User: The target is a DUF4164 family protein from Haloplanus.

Target sequence: MAQQLELASEELRAAADLADGDEQDRLETQADSLADLVETGADHGRLARHENALREVEAATGDEVGEHIQAAMDAITEHRKTLDGV

Starting minibinder: MSAEVRAFIQEYIEDPDYSFLGLIKDLQEMGLSREEAVSAIREYLEEEGLEDKLSFFLMLVKANQ

Here is the predicted structure of the unmutated complex.
């Protein structure tokens, strides 16, 4: 069950609510993508791309937005630990 | 910048999970230096009038010196 991916999506929507401009758009788009991956399944490659993109956005945000992004990345990392087929 | 590079950048940033740092690496694999890749992305964003993305990109490049 991809409970961690669902949590990640929720955290990114919370981050997007506090952000604006391009950061808000990217966070919302990634939240939508992760929600889709809950249903379609995700692999390490797709999740690594999300983590890299989120790390990049986090570097450009303030502390409050960044905390939500970090929580989302932590959730993605936890989900990846359940993917034994690395 | 070449039409090939321009099209690559345009298509790359349409993906929901894109990253500018990843784009720089992929452009380098296509043969550009890091400086050339940064310049190509900046020129694309300027030409397309994507001011929010341009501001973000320039801040990102500065932060990742």
């Amino acid at each position: 069950m991809a409970q961690q991916l669902e949590l990640a999506s929720e955290e990114l929507r919370a981050a997007a609510d506090l952000a604006d401009g391009d950061e808000q758009d990217r966070l919302e788009t990634q939240a939508d993508s992760l929600a889709d991956l809950v249903e379609t399944g995700a692999d390490h490659g797709r999740l690594a791309r999300h983590e890299n993109a989120l790390r990049e956005v986090e570097a450009a945000t303030g502390d409050e937005v960044g905390e939500h992004i970090q929580a989302a990345m932590d959730a993605i990392t936890e989900h990846r630990k359940t993917l034994d087929g690395v | 910048m070449s039409a090939e590079v321009r099209a690559f950048i345009q298509e790359y940033i349409e993906d929901p999970d894109y990253s500018f740092l990843g784009l720089i690496k992929d452009l380098q694999e296509m043969g550009l230096s890091r400086e050339e890749a940064v310049s190509a992305i900046r020129e694309y964003l300027e030409e397309e009038g994507l001011e929010d993305k341009l501001s973000f990109f320039l801040m990102l490049v500065k932060a990742n010196q």

Model: Every structure and verdict here comes from prediction, not from measurement.

User: The binder's loop residue Pro16 rests against target Ser33. What verdict would you give Pro16His for binding?

Model: Unfavourable; predicted binding goes down. The mutant has no reliable placement on the target, so I can only infer that histidine's larger ring fits this spot poorly. Pro16 stays.

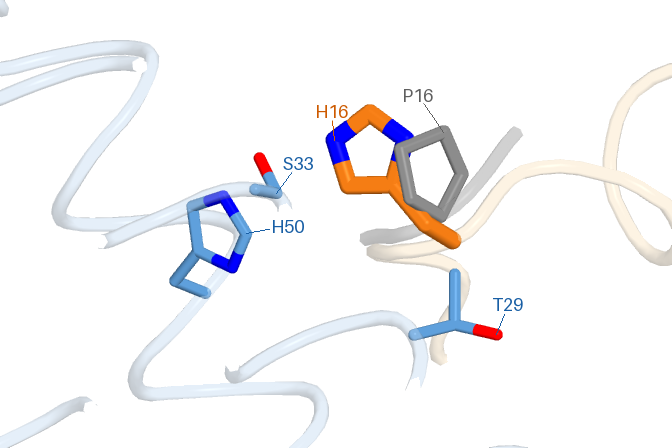
Pro16His beside target Thr29, Ser33 and His50, with the old side chain gray, the new one orange and target residues blue. Throughout, dashed lines are the polar contacts of just the one model drawn; only those that persist from model to model count as bonds in the text.

User: Lys53, in the binder's fourth helix, lies against target Asp22 and forms a salt bridge with it. Does Lys53His make the association less stable?

Model: Yes, the modelled association becomes far less stable, with no dependable binding geometry. Histidine is shorter and mostly uncharged, so it probably cannot maintain the bridge.

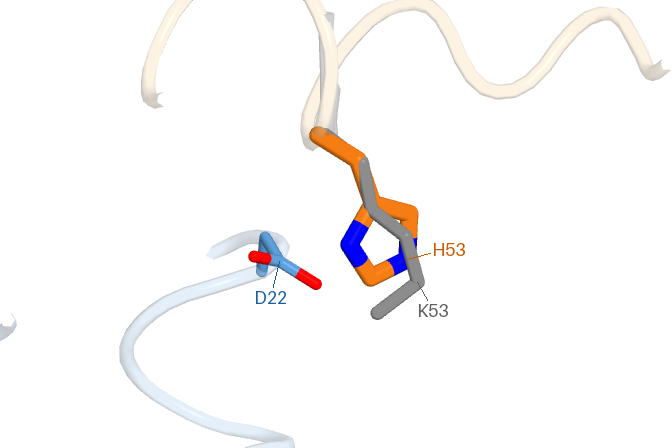
Lys53His near target Asp22, laid onto the earlier design's pose.

User: The binder's loop residue Tyr18 leans on target Arg26 and makes a backbone hydrogen bond to it. Is binding better with Tyr18Trp?

Model: No, it is predicted to be about the same. Tryptophan preserves those interactions, suggesting that either aromatic ring can lie against the arginine. Elsewhere, binder Phe56 loses touch with target Glu23. Tyrosine is retained.

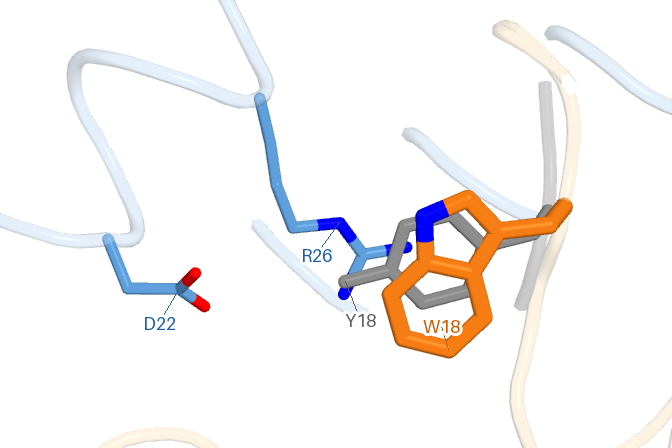
Tyr18Trp with target Asp22 and Arg26.

User: In the binder's fourth helix, Asp52 grazes target Gly21 and Asp22, while Phe56 sits against target Glu23, Glu56 and Ala60. Would Asp52Ser/Phe56Ile be worth keeping?

Model: No, predicted binding declines sharply, and the binder's position becomes uncertain. Isoleucine branches close to the backbone and may fit awkwardly, but its effect cannot be separated from the serine's.

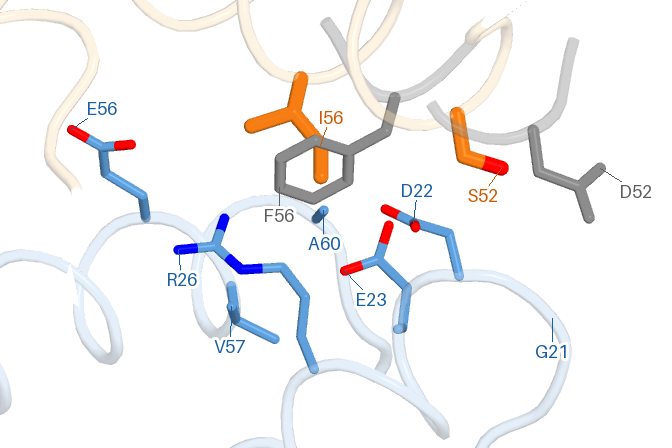
Asp52Ser/Phe56Ile with target residues including Gly21, Asp22, Glu23, Glu56 and Ala60.

User: Asp17, in the binder's loop, forms salt bridges with target Arg46 and Arg49 and nestles against target Arg49 and His50. Is the effect of Asp17Tyr on affinity positive, negative, or null?

Model: Strongly negative in the prediction, with no convincing bound arrangement. A bulky neutral ring replaces a carboxylate that complements the arginines, which likely removes an electrostatic anchor.

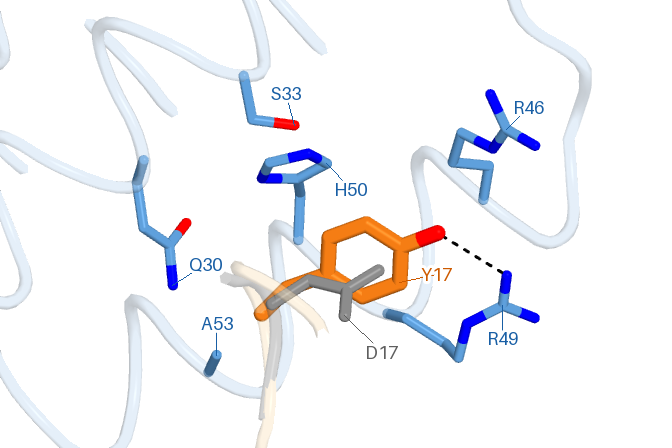
Asp17Tyr with target residues including Arg46, Arg49 and His50.

User: Lys53Asn replaces the binder lysine that pairs with target Asp22. Judge this mutant: does binding drop?

Model: Yes, computed binding drops steeply, and the new contacts cannot be trusted. Asparagine, like histidine, lacks lysine's reach and dependable positive charge, so both results point to the salt bridge.

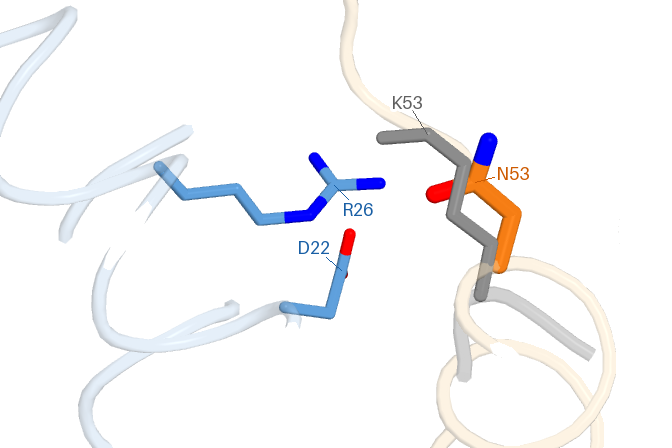
Lys53Asn with target Asp22 and Arg26.

User: The binder's loop residue Ser19 touches target Ala53, and Leu21, in the binder's second helix, makes a backbone hydrogen bond to target Glu56. What is your verdict on Ser19Val/Leu21Ile?

Model: Unfavourable; expected binding goes down a long way, leaving no well-defined complex. Both new side chains branch near the backbone and could crowd the start of the helix, though either mutation might be responsible. The starting sequence remains the best design so far.

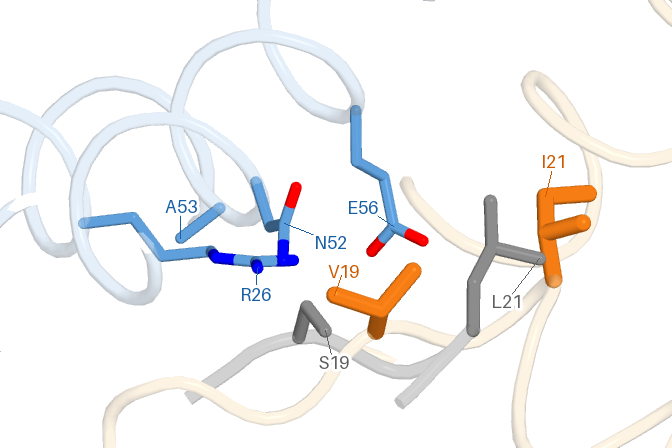
Ser19Val/Leu21Ile with target Arg26, Asn52, Ala53 and Glu56.

User: Binder Phe56 has its ring against target Glu23, Glu56 and Ala60. Does Phe56Asn make the association less stable?

Model: No, the predicted association becomes more stable. Binder Asn56 hydrogen-bonds to target Glu23, and a polar amide plausibly suits these acidic surroundings better than a hydrophobic ring. The gain comes even though binder Asp15 loses its salt bridge to target Arg49. This mutant becomes the best design so far.

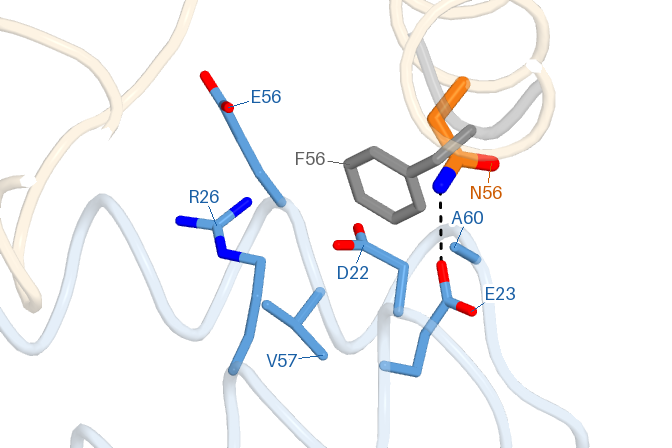
Phe56Asn with target residues including Glu23, Glu56 and Ala60.

User: On that design, Leu60 in the fourth helix contacts target Glu56. Does the binder bind better with Leu60His?

Model: No, it is predicted to bind far worse. The histidine still touches target Glu56 and hydrogen-bonds to its backbone. Binder Phe20 and Met59 gain packing against target Glu56 and Ala59 respectively, and binder Asp52 gains a hydrogen bond to the backbone of target Asp22. However, binder Asn56 loses its bond to target Glu23. That loss may contribute, but the contacts alone do not explain so large a fall. Leu60 stays.

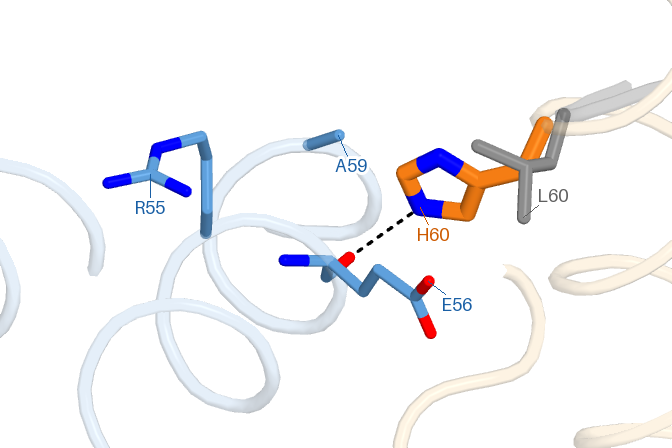
Leu60His with target Arg55, Glu56 and Ala59.

User: Binder Tyr18 now has a further hydrogen bond to target Arg26, alongside its packing and backbone bond, and binder Leu21 keeps its backbone bond to target Glu56. Would Tyr18Asp/Leu21Val be worth adopting?

Model: No, modelled binding declines greatly, and no clear binding mode emerges. Aspartate removes the aromatic surface against the arginine, while valine may disturb the start of the binder's second helix. Either or both could matter.

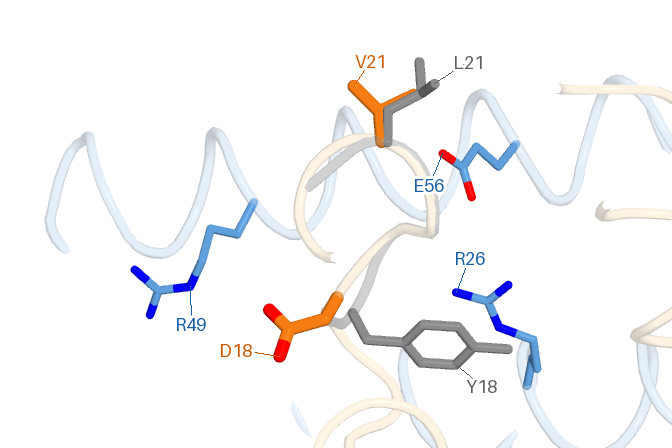
Tyr18Asp/Leu21Val laid onto the earlier design's pose, with target Arg26, Arg49 and Glu56.

User: Leu21Asn changes only the binder leucine whose backbone bonds to target Glu56. Is its effect positive, negative, or null?

Model: Negative, with a large predicted loss and no reliable placement. Asparagine could in principle make the same backbone bond, so leucine's side chain probably helps hold this part of the binder in shape.

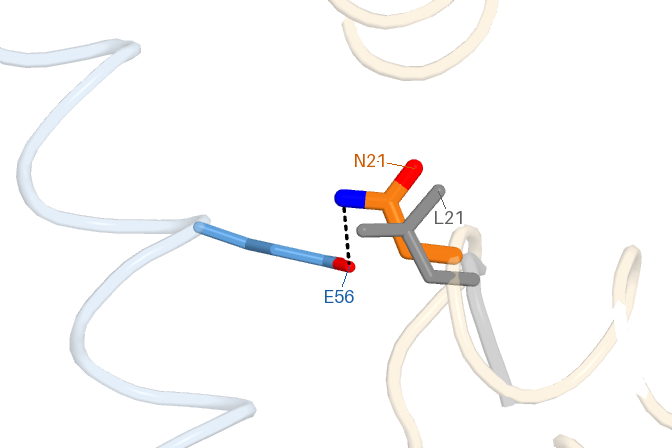
Leu21Asn with target Glu56.

User: Met30, in the binder's second helix, has no consistent contact with the target. Judge Met30Lys: does binding drop?

Model: No, predicted binding climbs. Lysine has no consistent target contact either, so the interface does not explain the gain. An added positive charge might favour this acidic target from a distance, but that is conjecture. Met30Lys joins Phe56Asn in the best design so far.

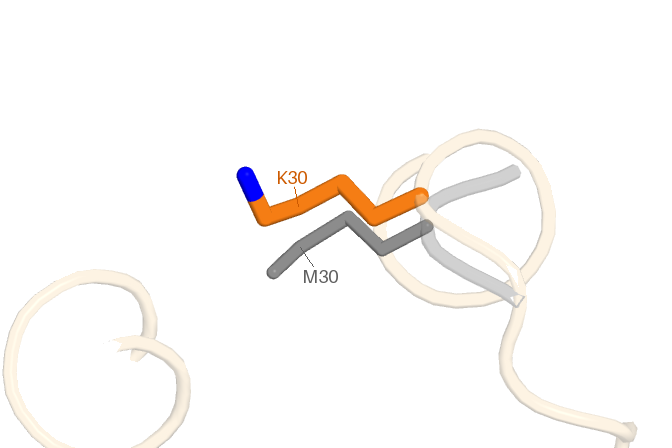
Met30Lys, with no target residue close enough to be drawn.

User: Phe20, in the binder's second helix, makes a backbone hydrogen bond to target Glu56, and binder Asp52 now rests on target Asp22. What verdict does Phe20Gly/Asp52Val get?

Model: Unfavourable; computed binding falls heavily, and the bound geometry is unresolved. Glycine may loosen the helix, and valine puts a hydrophobic group beside a charged residue, but their effects cannot be told apart. Neither is kept.

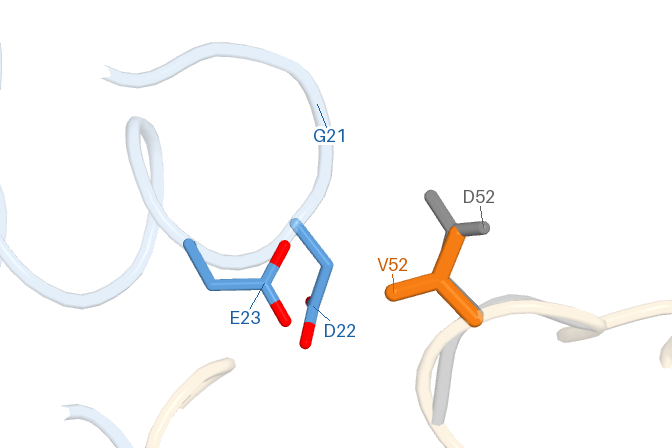
Asp52Val laid onto the earlier design's pose, with target Gly21, Asp22 and Glu23.

User: Binder Pro16 now touches target Thr29 and Ser33, and binder Leu21 still bonds through its backbone to target Glu56. Does Pro16Gly/Leu21Glu destabilise the association?

Model: Yes, it is predicted to be much less stable, with no trustworthy contacts to inspect. Glycine could make the loop too flexible, while glutamate replaces leucine's hydrophobic bulk with a negative charge near target Glu56. The Leu21Asn result suggests that losing the leucine could be enough.

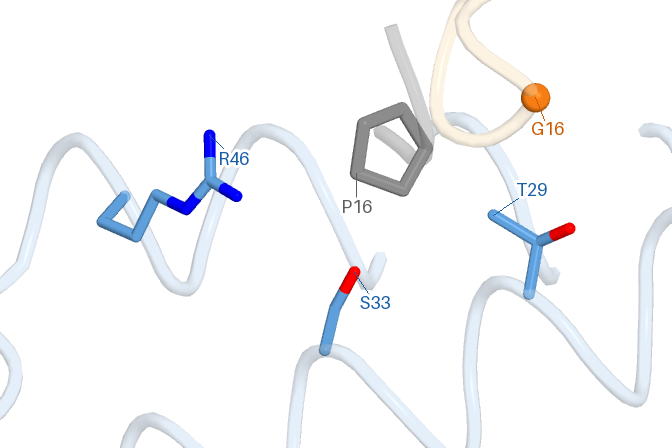
Pro16Gly with target Thr29, Ser33 and Arg46.

User: In the binder's loop, Asp15 now has no lasting target contact, and Pro16 lies against target Thr29 and Ser33. Is binding better with Asp15Ala/Pro16Asp?

Model: Yes, predicted binding is better. Binder Asp16 keeps the packing and adds a hydrogen bond to target Ser33, while binder Ala15 makes no lasting contact. A short carboxylate suits a serine hydroxyl, making that bond a plausible reason, although neither mutation is tested alone. Both are carried forward.

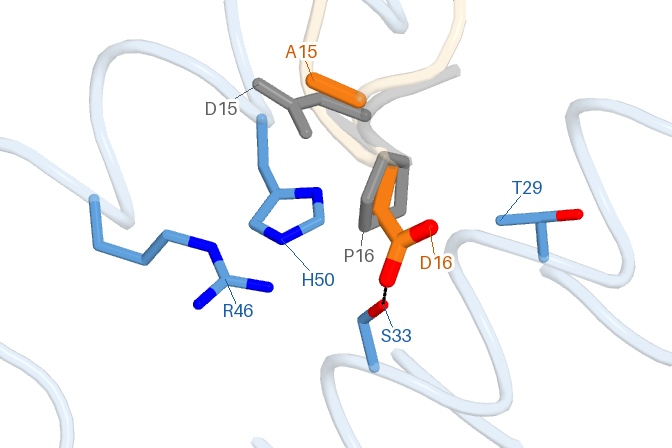
Asp15Ala/Pro16Asp with target Thr29, Ser33, Arg46 and His50.

User: Binder Asp52 sits against target Asp22. Would Asp52Asn be worth keeping?

Model: Not especially; expected binding barely changes. Asparagine touches target Asp22 too, suggesting that the charge matters little here when the shape is preserved. Aspartate stays.

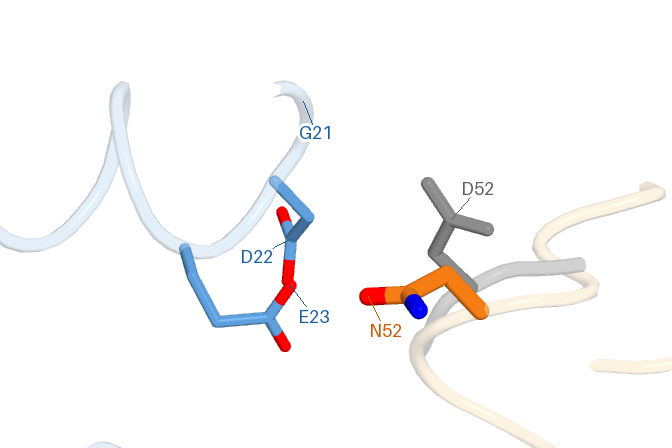
Asp52Asn with target Gly21, Asp22 and Glu23.

User: Which design comes out best overall?

Model: The one carrying Asp15Ala/Pro16Asp/Met30Lys/Phe56Asn. It is predicted to bind far better than the starting design, and its interface is modelled with confidence.

Final sequence: MSAEVRAFIQEYIEADDYSFLGLIKDLQEKGLSREEAVSAIREYLEEEGLEDKLSNFLMLVKANQ

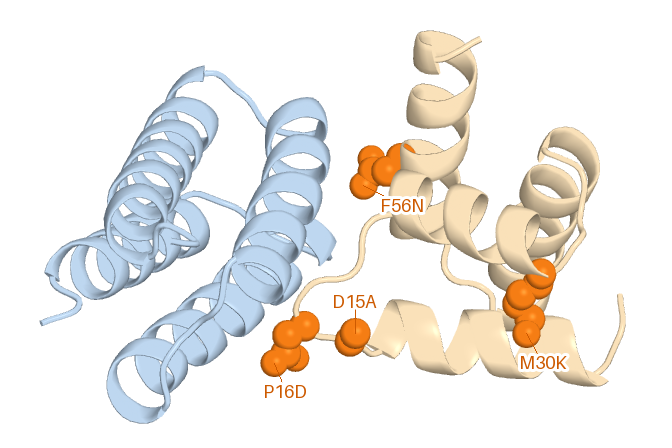
The whole final complex, with the target pale blue, the binder pale orange and the side chains that differ from the start as orange spheres.

User: What does this target want from a binder?

Model: The predictions favour matched charges: a carboxylate at binder position 17 for target Arg46 and Arg49, and a long positive side chain at binder position 53 for target Asp22, even with target Arg26 nearby. They also favour an aromatic ring at binder position 18 against target Arg26, where tyrosine and tryptophan do about equally well.

Small polar side chains suit the neighbouring sites, with binder Asn56 bonding to target Glu23 and binder Asp16, tested alongside Ala15, bonding to target Ser33. Target Glu56 is held by the backbone of binder Phe20 and Leu21 and by packing from binder Leu60, while binder Ser19 ends up against target Asn52. Away from the interface, binder Lys30 is favoured for unclear reasons.

The predictions argue against neutralising binder Asp17 or Lys53, putting histidine at binder position 16 or 60, or making binder Leu21 polar. Glycine in or beside the binder's loop, and valine or isoleucine at the contact positions tried, also look risky, though that evidence comes only from paired mutations.